# Reading a nanobody interface with an ArsR-type protein

The starting design is a nanobody (VHH) that lies across helices and strands of its target, a bacterial HTH arsR-type domain-containing protein. All structures and binding outcomes here come from computation, not measurement.

Target sequence: MIYFNSGDQLLKFFEALSNPQRLKIIAVLSEGKQYVSQLARELNMSRPLLYLHLQKLEEANLVSSDMEILESGKAAKYYMLNSFNYEINEELIFKLASTLTMKKKN

Starting nanobody: EVQLVESGGGLVQAGGSLRLFCAASGFTVSSYDMAWLRQAPGKRREWVALILSNGLTTYADSVKDRFTISRDNAKNTVSLQMNSLKPEDTAIYFCARDVDDQFDLWGQGTQVTVSS

Predicted complex (target, then binder):
Amino acid sequence: MIYFNSGDQLLKFFEALSNPQRLKIIAVLSEGKQYVSQLARELNMSRPLLYLHLQKLEEANLVSSDMEILESGKAAKYYMLNSFNYEINEELIFKLASTLTMKKKN
Amino acid sequence: EVQLVESGGGLVQAGGSLRLFCAASGFTVSSYDMAWLRQAPGKRREWVALILSNGLTTYADSVKDRFTISRDNAKNTVSLQMNSLKPEDTAIYFCARDVDDQFDLWGQGTQVTVSS
Repeated sequence: MIYFNSGDQLLKFFEALSNPQRLKIIAVLSEGKQYVSQLARELNMSRPLLYLHLQKLEEANLVSSDMEILESGKAAKYYMLNSFNYEINEELIFKLASTLTMKKKN
Repeated sequence: EVQLVESGGGLVQAGGSLRLFCAASGFTVSSYDMAWLRQAPGKRREWVALILSNGLTTYADSVKDRFTISRDNAKNTVSLQMNSLKPEDTAIYFCARDVDDQFDLWGQGTQVTVSS
């Protein structure tokens, strides 16, 4: 379960969500784990671009990756959504704002 | 015949650095997505770094900003520079060829041990 310990974590969460392609990735992953090739086909997106988005989502702890053995016997990597359900309001922002730092990472 | 051979593993103190090498024969590394994976004792194998055929690199979050994957097309090799090593980086490291998210060719692995 993702939760916020700092304003910087909250900011990274918003930055990860502030992109229509990343919202679509989350929507697809909300229905189950996916291989990158499946995501790319479903979203009509190149694999390189998809990996950049997945990296942004992973940095915000919104997705995770793992490996599994397929029925063919081959190892395959996949991504899955880290489930989240947060109430975003002015009280949360007030509580976490004092922990914000200057950042230049995006 | 196609083959991947890893080298460069060893024992290193926490905070130290190592560079791993992967030599490919029987195919051109620049034509494929190539990966480094690792497996710690008692754990499942996990991917750590990927370099796509077009040169784009991506990393597992646990190694981001500490590890760098690179490719030398003239030598047909892939490398993994590992900096700021931690005891949890201790594992056998494998070079692999990635075809549509499946690793269809593996090396034998090289052991990396990070002591505290």

Numbering runs sequentially along each chain and follows no antibody scheme. The binder's CDR2 rests on target P48, Y51 and L52, while its D33 (CDR1), D98 and D101 (CDR3) form salt bridges with target R47. CDR3 also makes backbone hydrogen bonds to a target strand at A75 and K77, and the binder's framework residues L37 and W47 lie against target M67.

## 1. D101R

The predicted consequence of D101R is weaker binding than the starting design, our current lead. This CDR3 aspartate touches target Y35, hydrogen-bonds to the V36 and S37 backbone and the S37 side chain, and pairs with target R47. With arginine, no reliable pose emerges. A longer, positive side chain probably cannot accept those hydrogen bonds and repels the target arginine.

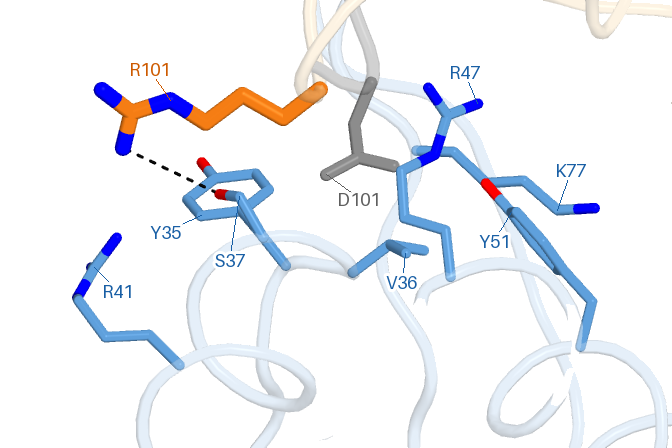
D101R near target V36, S37 and R47, with the old side chain gray, the new one orange and target residues blue. Here and below, any dashes link polar atoms that lie close in one sampled model; the description keeps to bonds found in a majority of the models.

## 2. L52Y

If the binder takes on L52Y, its engagement with the target is expected to suffer. The CDR2 leucine nestles against target P48 and Y51, whereas the tyrosine candidate cannot be placed with confidence. The rigid ring may be too large for that space.

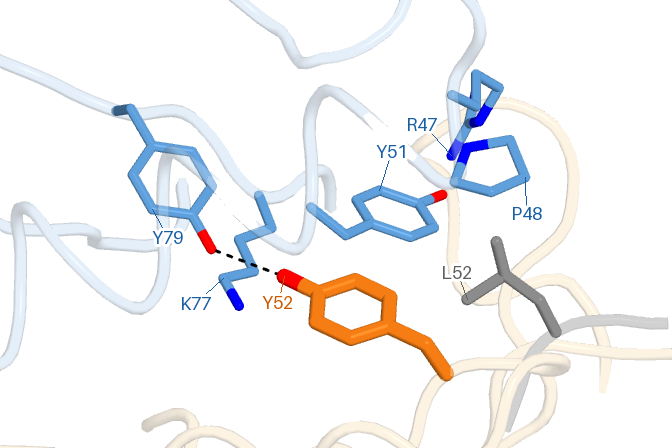
L52Y beside target R47, P48 and Y51.

## 3. F103W

Given F103W, predicted binding drops. In CDR3, the phenylalanine contacts target M67 and A75, and its backbone bonds to that of the alanine. Tryptophan leaves the pose uncertain, perhaps because its double ring crowds the strand.

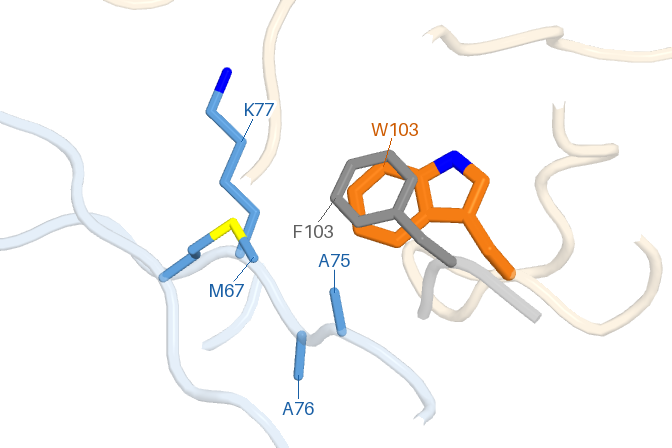
F103W with target M67, A75 and K77.

## 4. T58D+Q102E

T58D+Q102E results in weaker computed binding. In the current lead, T58 of CDR2 touches target Y51, and Q102 of CDR3 lies against target L70 and K74. The candidate has no dependable pose. Charges may be costly on these partly nonpolar surfaces, but we cannot separate the two mutations.

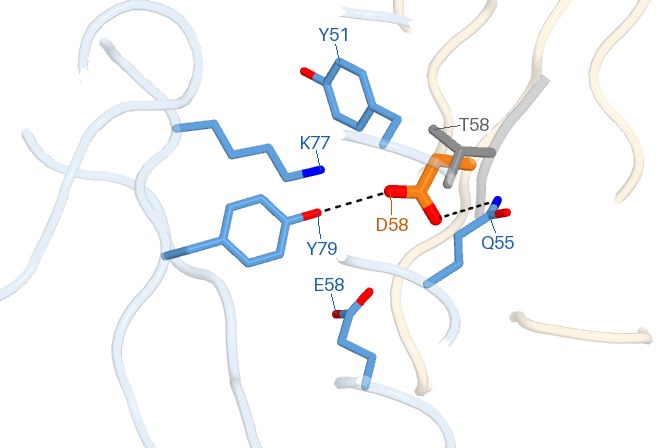
T58D near target Y51, Q55 and E58.

## 5. D101L

With D101L, engagement is predicted to be impaired, and the complex has no convincing arrangement. Leucine is close to aspartate in shape but cannot reproduce its polar bonds to target V36, S37 and R47. Since neutral and positive replacements both fare worse, losing the carboxylate is the likely common cause.

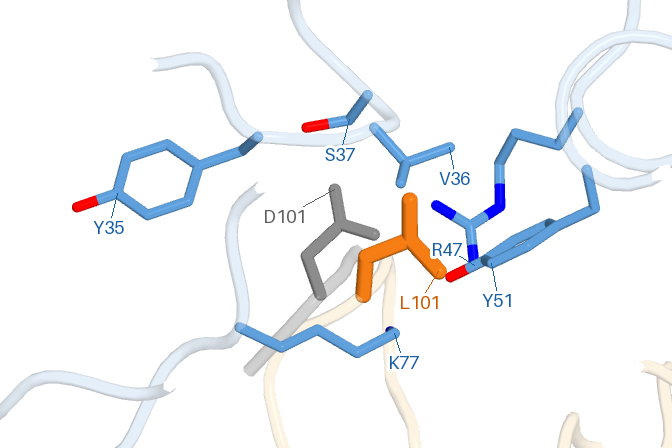
D101L laid onto the earlier design's pose, near target V36, S37 and R47.

## 6. D100Q

Modelled binding stays about level with D100Q. Both side chains at this CDR3 position only graze target S37 and R47, so this charge seems to matter much less than its neighbour's. The starting design remains the current lead.

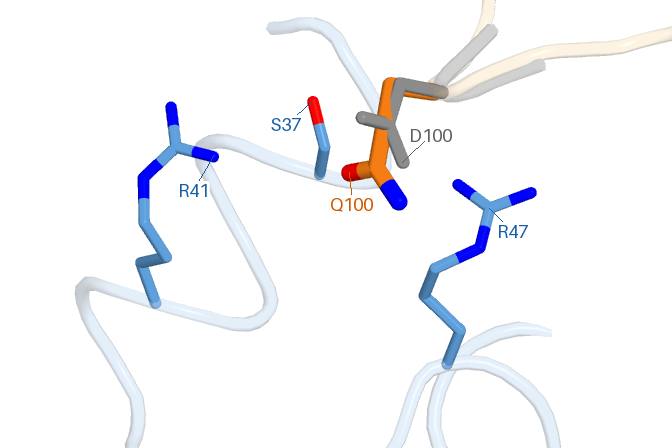
D100Q with target S37, R41 and R47.

## 7. Q102I

The computed effect of Q102I is stronger binding. Glutamine lies against target L70 and K74; isoleucine meets target K74 and A76, and binder W106 also gains contact with that lysine. A branched nonpolar group plausibly suits the alanine and the lysine's hydrocarbon stem. This candidate becomes the current lead.

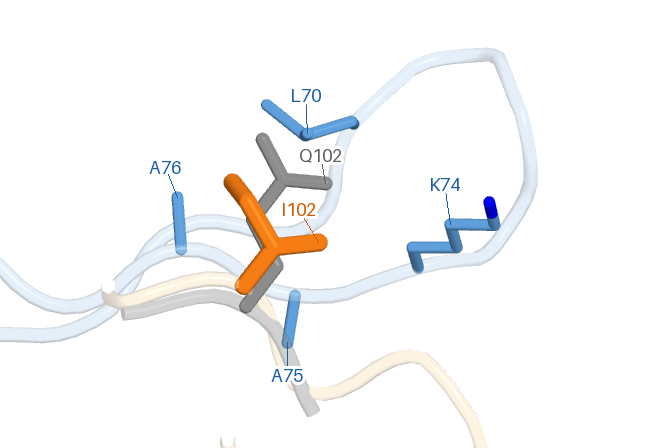
Q102I among target L70, K74 and A76.

## 8. D33Y

If the current lead takes on D33Y, we expect impaired engagement. CDR1 trades its salt bridge with target R47 for ring packing against target R47 and Y51. Binder D100 picks up a salt bridge to the same arginine, but the new contacts apparently do not repay the loss.

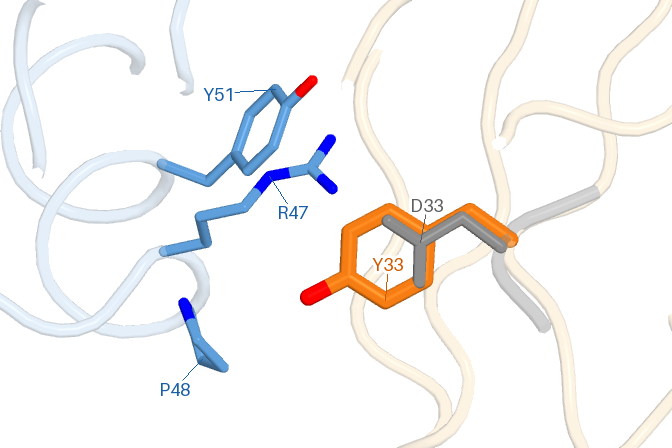
D33Y facing target R47, P48 and Y51.

## 9. I102L+D104W

Predicted binding drops sharply with I102L+D104W. Both original CDR3 residues touch target K74, and the isoleucine also reaches target A76. No trustworthy pose remains after the change. Altered branching, added bulk or the loss of an acid near the lysine could each contribute.

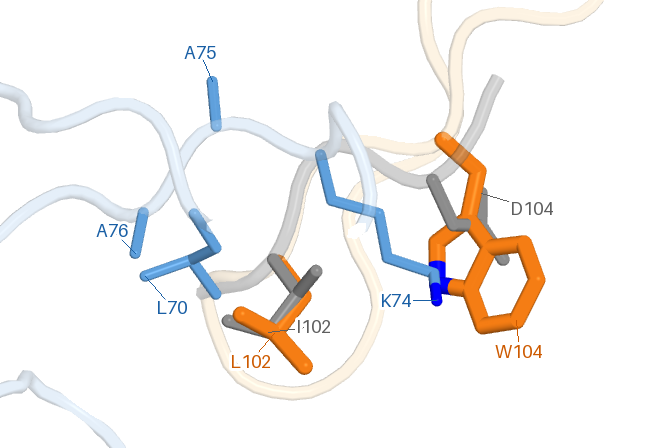
I102L+D104W near target L70, K74 and A76.

## 10. L50P

L50P leads to greatly weakened binding in the prediction, with no well-defined pose. The leucine in CDR2 normally presses against target Y51. Proline has less reach, lacks a backbone NH and restricts backbone angles, so it may both remove that contact and distort CDR2.

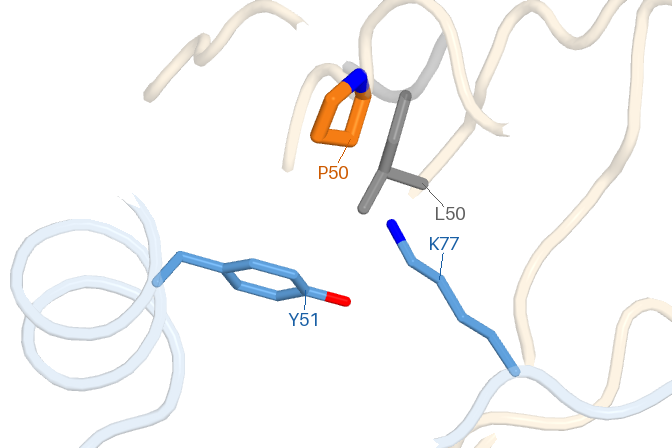
L50P with target Y51 and K77.

## 11. Y59F+D101L

With Y59F+D101L, engagement is expected to be severely impaired, and the binder's placement becomes unreliable. Y59 in CDR2 has no steady target contact, whereas binder D101 holds its polar network with target V36, S37 and R47. D101L is the likelier cause, since it also fares worse alone in candidate 5.

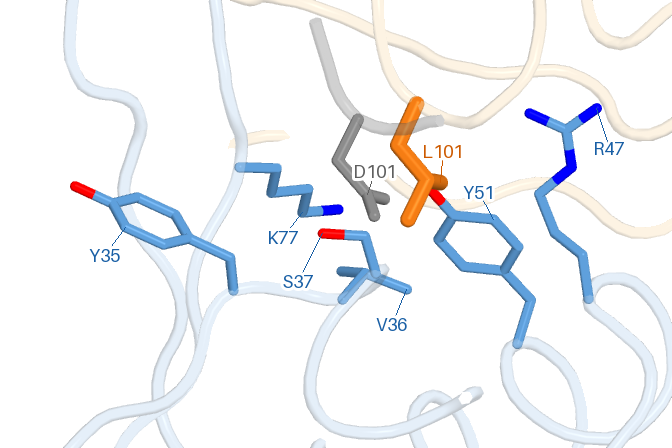
D101L near target Y35, V36, S37 and R47.

## 12. F103Y

Given F103Y, computed binding falls. Tyrosine keeps the current lead's packing with target M67, A75 and K77 and its backbone hydrogen bond, and binder I102 even gains target L70. The contacts do not explain the decline, though partly burying a hydroxyl could carry a cost.

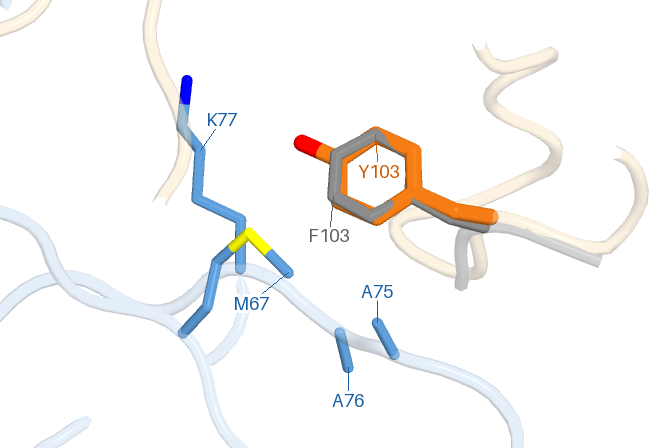
F103Y against target M67, A75 and K77.

## 13. F103L

The modelled consequence of F103L is weaker binding. Leucine retains target M67 and A75 and the backbone bond, but no longer reaches target K77. With larger, more polar and smaller replacements all doing worse, phenylalanine appears to offer a suitable balance of size and nonpolar surface.

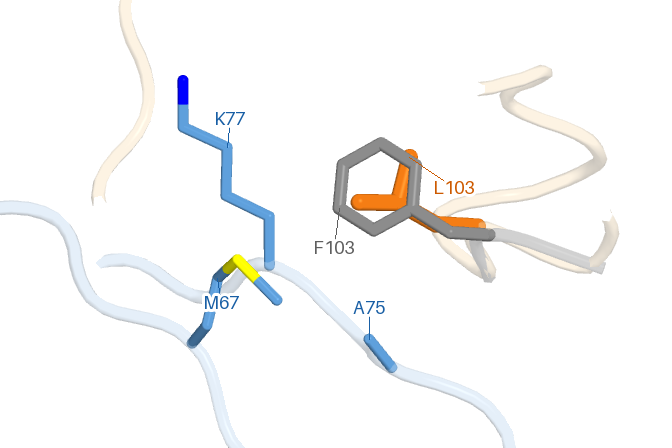
F103L beside target M67, A75 and K77.

## 14. Y59F

If the binder takes on Y59F alone, its predicted engagement is essentially preserved. Where tyrosine has no steady contact, phenylalanine just brushes target E58, and binder K64 comes against target E59. This supports blaming D101L in candidate 11. The mutation is not kept.

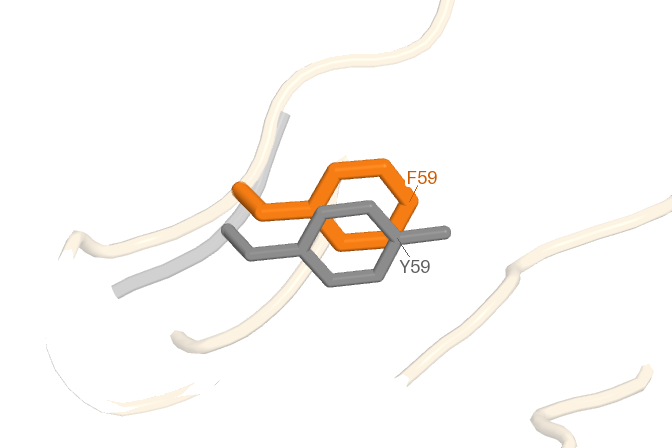
Y59F, with no target residue close enough to be drawn.

## 15. Y59S

Computed binding holds roughly steady with Y59S. Serine, like tyrosine, makes no lasting contact with the target, so the ring seems dispensable. The current lead still carries only Q102I.

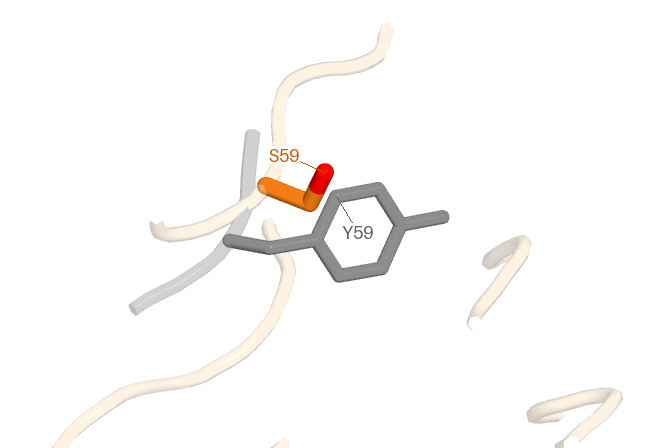
Y59S, with no target residue near enough to show.

## 16. T58V

The expected consequence of T58V is stronger binding. Valine swaps threonine's hydroxyl for a methyl, keeps the contact with target Y51 and adds target Q55. A nonpolar group of the same shape probably sits better beside the aromatic ring, a reading compatible with the poorer result when aspartate occupies this position in candidate 4. T58V joins Q102I in the current lead.

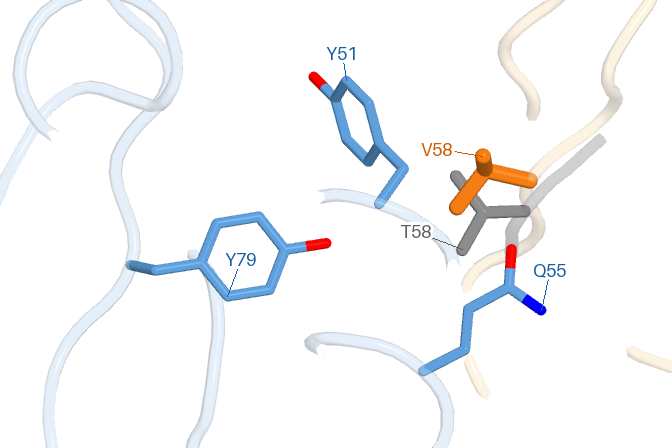
T58V with target Y51, Q55 and Y79.

## 17. N54S+L56F

With N54S+L56F, engagement is predicted to be enhanced. In CDR2, serine only skims target P48, which asparagine rests against, while phenylalanine keeps leucine's contacts with target P48 and L52. The broader ring may cover this nonpolar patch better, but neither mutation is tested alone.

Contacts also shift elsewhere. Binder L52 gains target R47, and binder I102 gains target L70. Binder V58 loses target Q55, binder D98 loses its salt bridge to target R47, and binder D101 packs less closely with target S37 while still hydrogen-bonding to it. Both mutations are carried forward.

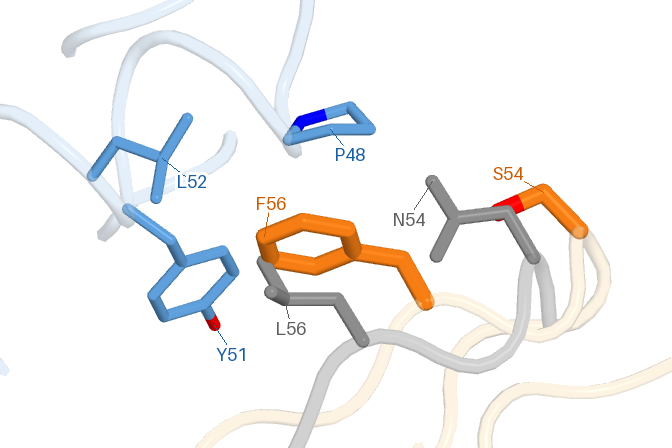
N54S+L56F near target P48, Y51 and L52.

## The resulting design

The best design overall is N54S+L56F+T58V+Q102I. Its predicted binding is far better than that of the start, although confidence in the modelled interface is only moderate.

Final nanobody: EVQLVESGGGLVQAGGSLRLFCAASGFTVSSYDMAWLRQAPGKRREWVALILSSGFTVYADSVKDRFTISRDNAKNTVSLQMNSLKPEDTAIYFCARDVDDIFDLWGQGTQVTVSS

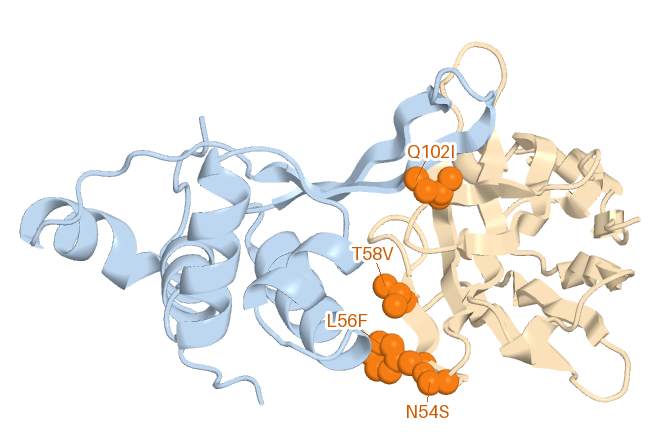
The whole final complex, with the target pale blue, the binder pale orange and the side chains of N54S+L56F+T58V+Q102I as orange spheres.

## What this target wants from a binder

The predictions favor aspartates at binder positions 33 and 101. D33 pairs with target R47. D101 hydrogen-bonds to target V36 and S37 and, in the final model, joins binder D98 in forming salt bridges with target K77.

Around these anchors, they favor nonpolar side chains of fitting size. Binder L50, L52, F56 and V58 cover the target's helical patch of P48, Y51 and L52, with binder F56 supported only in combination with S54. Along the target strands, binder position 102 does well with isoleucine against target L70, K74 and A76, and position 103 prefers phenylalanine against target M67, A75 and K77.

Binder positions 59 and 100 tolerate the replacements tried, without clear gain. The predictions argue against removing either anchoring aspartate, placing proline at 50 or tyrosine at 52, and changing the size or polarity of F103. They also disfavor T58D+Q102E and I102L+D104W, each judged only as a pair.